The starting design is a nanobody against an acylphosphatase from Bacillaceae, lying across a target helix and reaching toward the C-terminal strand. All structures and binding outcomes described here are computed, not measured.

Target sequence: MIVHIIFDGRVQGVGFRYSVMQKALEYGINGWVRNNDDGTVEMEGEGTEEQVKMFVESLRTWPNRFIKVTNKKITYLEVEKGYKKFSIVG

Starting nanobody: EVQLVESGGGVVQPGGSLRLSCAASGFVDRIYVMYWYRQAAGIERELIASITNDGTTKYVDSVKGRFTISRDNSENTMYLQMNSLRAEDTGLYYCASANLRPFPGDVDFERYWGQGTLVTVSS

Residues are numbered sequentially along each chain, not by an antibody scheme. Binder Y32, V33 and Y35 in CDR1 gather around target L25, while CDR2 meets target E26 and Y27. Framework L47 and V60 touch a second helix, and CDR3 spans target K85 to I88. Each mutant is made from the best design so far, called the parent.

The first substitution, Y32T, shortens a CDR1 residue that rests against target Q22 and L25. Per the model, binding moves neither up nor down appreciably, and the parent stays. Threonine only grazes L25, suggesting that the aromatic ring contributes little.

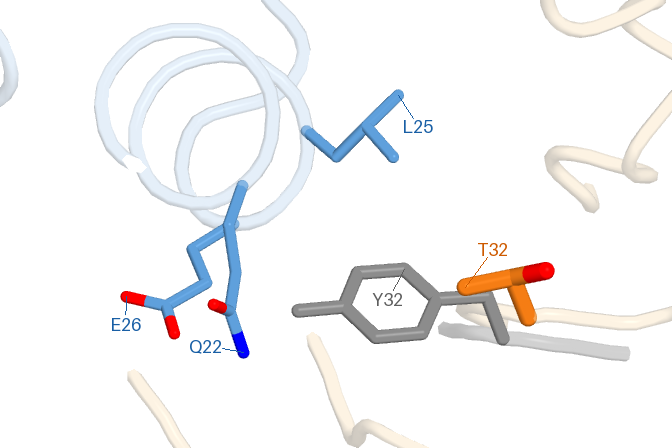
Y32T, with the old side chain gray, the new one orange, and target Q22, L25 and E26 blue. Here and below, any dashes link polar atoms that lie close in one sampled model; the text goes by what most predictions agree on, which may be fewer bonds.

D108Y replaces a CDR3 aspartate that forms a salt bridge with target K85. With it applied, predicted binding is reduced. Tyrosine touches target K85 and S87 without pairing charges, and its bulky ring may be a poor fit beside the strand.

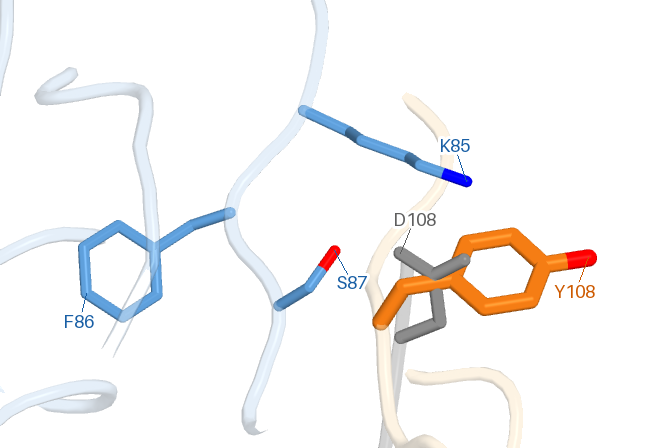
D108Y beside target K85, F86 and S87.

A98Y+V107T changes two CDR3 residues: A98 brushes target L25, and V107 lies against target Y18, M21 and I88. Its modelled binding is judged far worse than the parent's. No reliable pose emerges. Crowding near L25 or a hydroxyl in a nonpolar patch could be responsible.

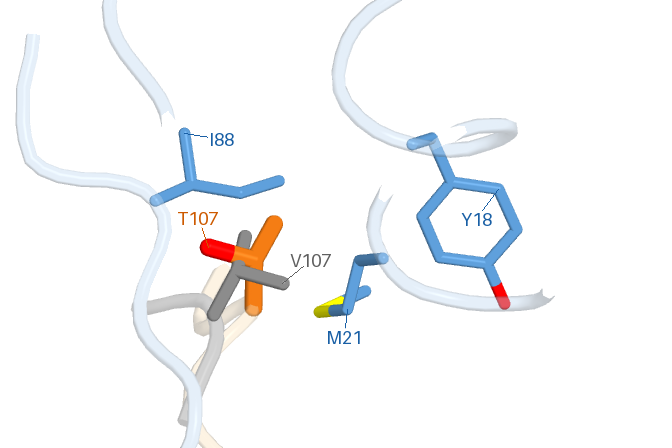
V107T with target Y18, M21 and I88.

Y32K+V33F alters two CDR1 residues on target L25, the first also touching Q22. Per the model, binding moves sharply downward, and the nanobody cannot be placed with confidence. Phenylalanine may be too large for the valine's space, though the new charge could also matter.

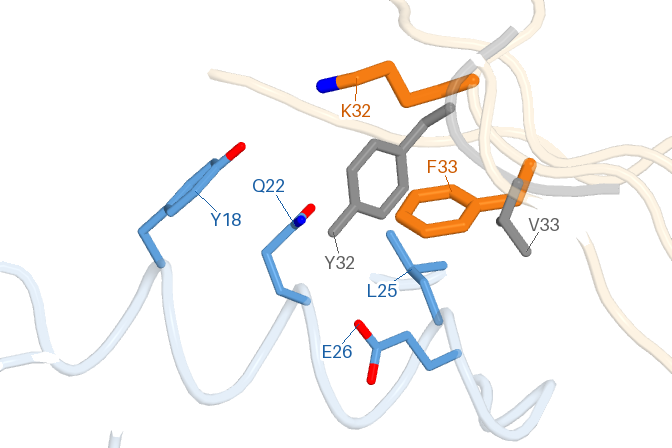
Y32K+V33F near target Y18, Q22, L25 and E26.

Y35A+R111Q replaces a tyrosine that covers target L25 and G28 and hydrogen-bonds to the L25 backbone, along with a CDR3 arginine bonded to target N30. With both applied, binding is expected to be greatly reduced. The pose is uncertain. Alanine probably leaves a gap over the helix, but the two effects cannot be separated.

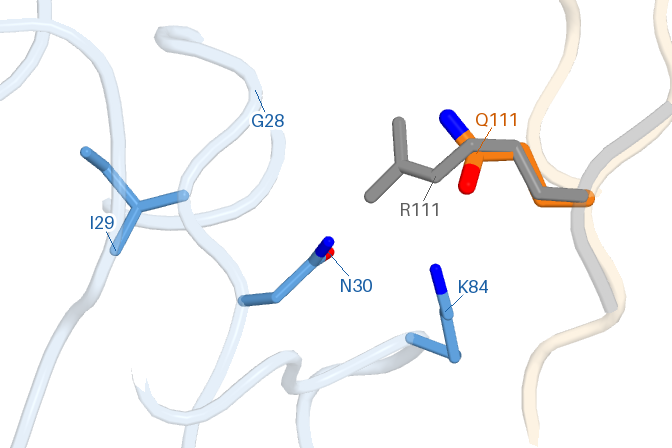
R111Q laid onto the parent's pose, with target G28, I29, N30 and K84.

K58A trims a CDR2 lysine that lies along target E26 and Y27 and hydrogen-bonds to Y27. Its computed binding is judged far worse, with no dependable pose. Alanine presumably lacks the reach to cover these residues, and it offers no positive charge near E26.

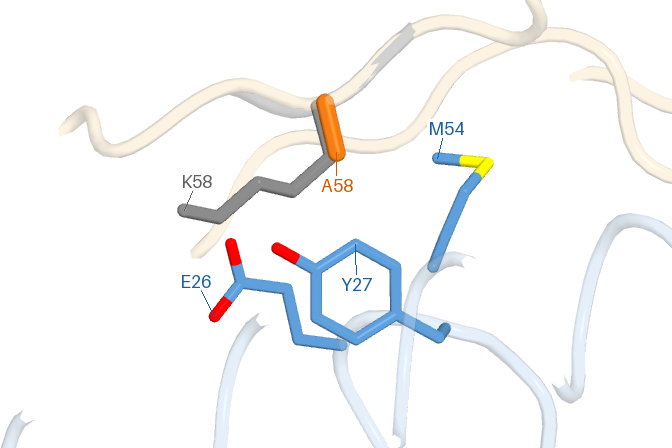
K58A with target E26, Y27 and M54.

F109D puts an acid in place of a CDR3 ring touching target L25, K85 and F86. Per the model, binding moves upward, and this mutant becomes the parent. Aspartate still touches L25 and K85, and it hydrogen-bonds to the F86 backbone through both its main chain and its side chain. The main-chain bond also appears with Y32T and D108Y, so the side-chain bond, perhaps helped by the nearby lysine's charge, is the likelier source of the gain.

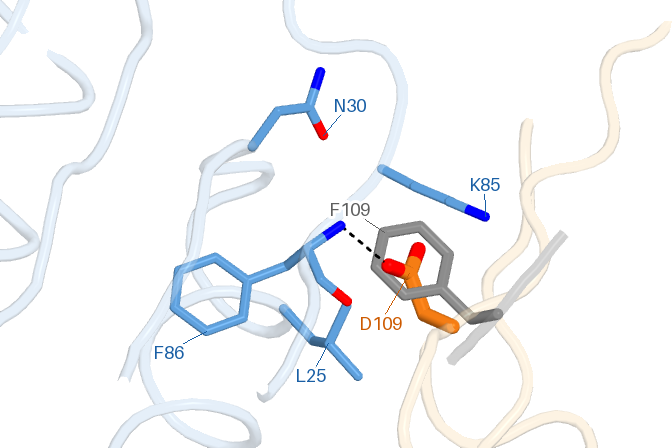
F109D among target L25, N30, K85 and F86.

V33L+R111F enlarges the valine on target L25 and removes an arginine now bonded to target N30 and the I29 backbone. With the pair applied, predicted binding is greatly reduced, and no trustworthy pose is found. Phenylalanine cannot make those bonds, and leucine may crowd the helix.

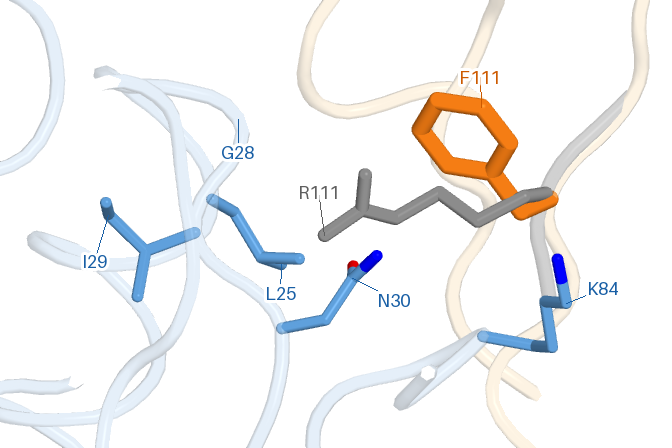
R111F laid onto the parent's pose, with target L25, G28, I29, N30 and K84.

S50H+K58R changes two CDR2 residues, the serine bonded to the backbone of target E26 and the lysine bonded to Y27. Its modelled binding is judged far worse, and its placement is unresolved. Histidine may not fit where serine approaches the backbone, or arginine may be a poor stand-in for lysine.

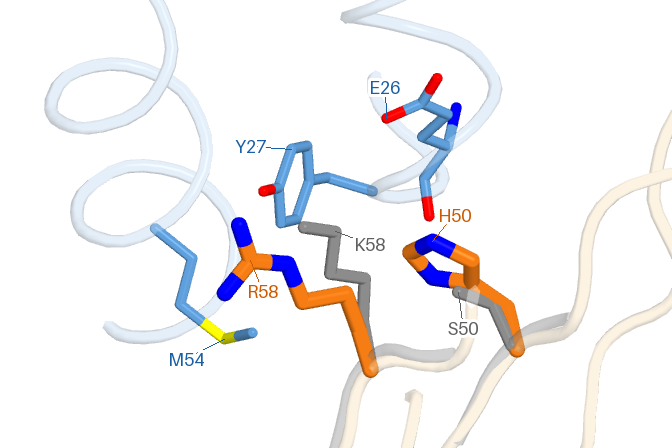
S50H+K58R laid onto the parent's pose, with target E26, Y27 and M54.

Y35M exchanges the tyrosine over target L25 and G28 for a flexible nonpolar chain. Per the model, binding moves steeply downward. Methionine scarcely reaches L25 and makes no backbone bond, while binder Y32 and V33 also lose L25. The tyrosine therefore seems to seat CDR1 as a whole.

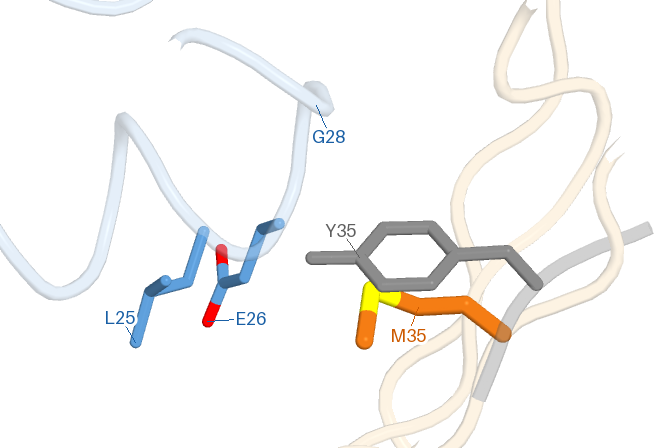
Y35M with target L25, E26 and G28.

K58V places a short, branched residue where lysine touches and bonds to target Y27. With it applied, binding is expected to be much reduced. There is no convincing pose to inspect, but the result suggests that valine, like alanine, cannot supply lysine's length or charge.

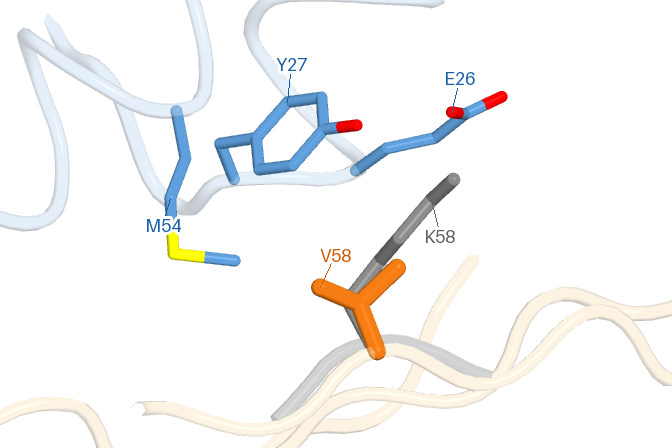
K58V laid onto the parent's pose, with target E26, Y27 and M54.

V107I+D109F enlarges the valine on target I88 and restores phenylalanine where aspartate bonds to target F86. Its computed binding is judged better, and it becomes the parent. I107 makes a main-chain hydrogen bond with I88, while F109 keeps the one with F86 and covers target M21 and L25. CDR3 thus appears to pair with the target strand much as a sheet extends its edge. Only V107I now distinguishes the parent from the start, so it accounts for the net predicted gain so far.

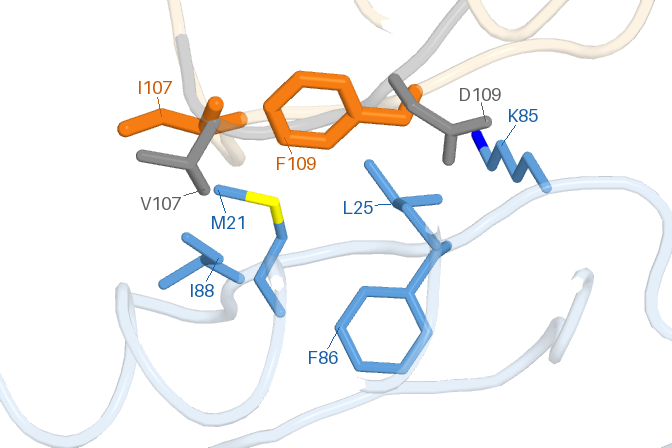
V107I+D109F with target M21, L25, K85, F86 and I88.

K58V is next made in this parent, where the lysine lies against target E26 and Y27 without a hydrogen bond. Per the model, binding moves downward. Valine touches both residues too, so the contacts do not explain the loss, although the missing charge near E26 might.

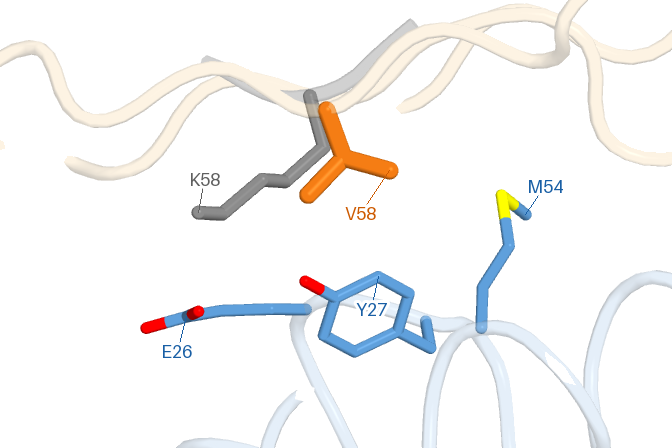
K58V beside target E26, Y27 and M54.

D108T+R111K replaces the aspartate that pairs with target K85 and bonds to S87, and the arginine that touches target G28 and bonds to I29 and N30. With both applied, predicted binding is enhanced, and the pair is carried forward. Threonine keeps the K85 contact and S87 bond without a salt bridge, and lysine bonds to the G28 backbone. Threonine's preference for extended backbones may suit the strand pairing, but neither substitution can be credited alone.

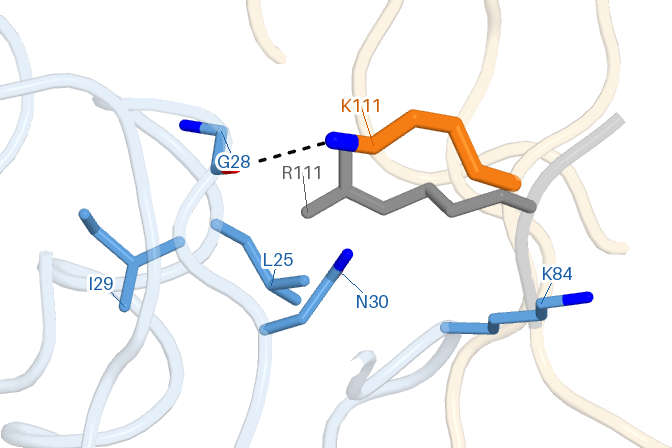
R111K with target L25, G28, I29, N30 and K84.

I107V removes a methyl group from the residue that touches and pairs with target I88. Its modelled binding is judged about equivalent, so the parent stays. Valine preserves both interactions, suggesting that with T108 and K111 present the pairing no longer depends on isoleucine.

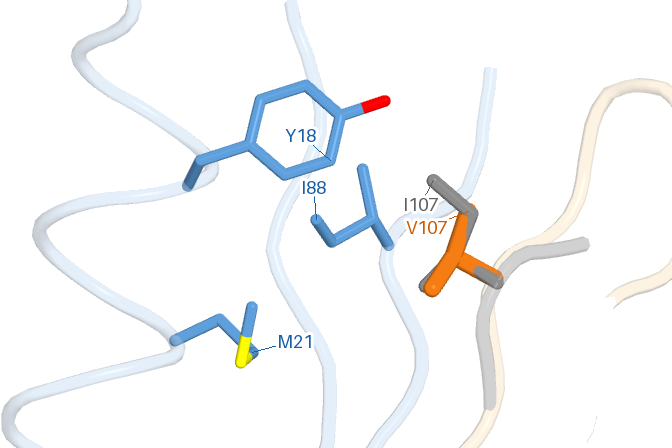
I107V with target Y18, M21 and I88.

Y35L puts leucine in place of the tyrosine that covers target L25 and G28 and bonds to the L25 backbone. Per the model, binding moves downward. Leucine only skims target L25, E26 and G28. As with methionine, a nonpolar chain apparently cannot replace the ring and its hydroxyl.

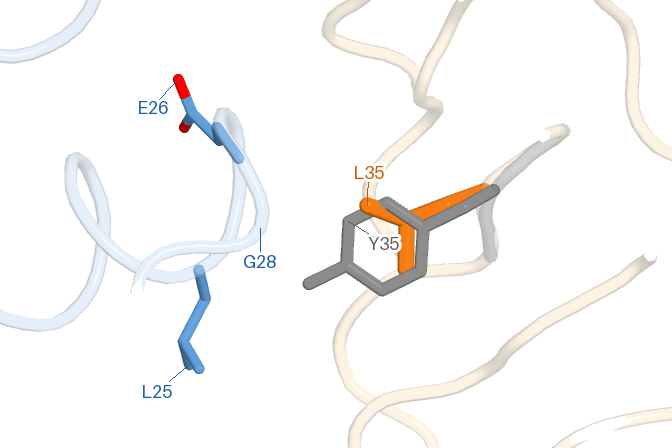
Y35L near target L25, E26 and G28.

V33L+I107M lengthens the binder residues resting on target L25 and I88, respectively. With both applied, predicted binding is greatly reduced. Both keep their contacts, and L33 adds target E26 while M107 adds target Y18. The contacts do not explain the drop, though the longer chains may strain the fit.

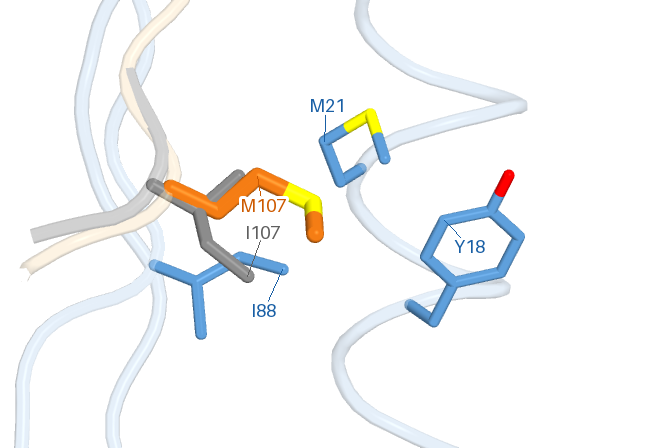
I107M with target Y18, M21 and I88.

The best design overall is V107I+D108T+R111K. Its predicted binding is far better than that of the start, and its interface is modelled with confidence.

Final nanobody: EVQLVESGGGVVQPGGSLRLSCAASGFVDRIYVMYWYRQAAGIERELIASITNDGTTKYVDSVKGRFTISRDNSENTMYLQMNSLRAEDTGLYYCASANLRPFPGDITFEKYWGQGTLVTVSS

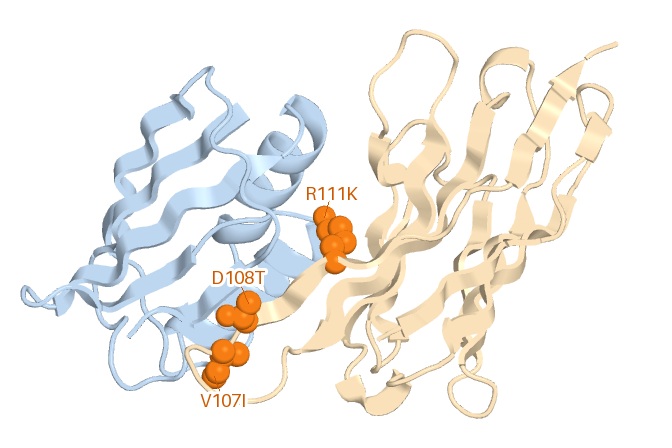
The final complex, with the target pale blue, the binder pale orange, and side chains that differ from the start as orange spheres.

The predictions favor a binder that holds both the target helix around L25 and the strand from F86 to I88. On the helix, they favor tyrosine at binder position 35, for packing and a backbone hydrogen bond, and lysine at 58, lying along target E26 and Y27. Position 32 tolerates threonine. Binder V33, S50 and A98 are probably best kept small, although each is enlarged only alongside another substitution.

Along the strand, the predictions favor main-chain hydrogen bonds from binder positions 107 and 109. These go with a branched nonpolar residue at 107, a small polar one at 108, and either phenylalanine for packing or aspartate for an extra hydrogen bond at 109. Threonine at 108 is favored together with lysine at 111, which donates a hydrogen bond to the target loop at G28. The changes to avoid are aliphatic residues at 35, short uncharged ones at 58 and a bulky ring at 108. Touching more of the target does not by itself improve predicted binding.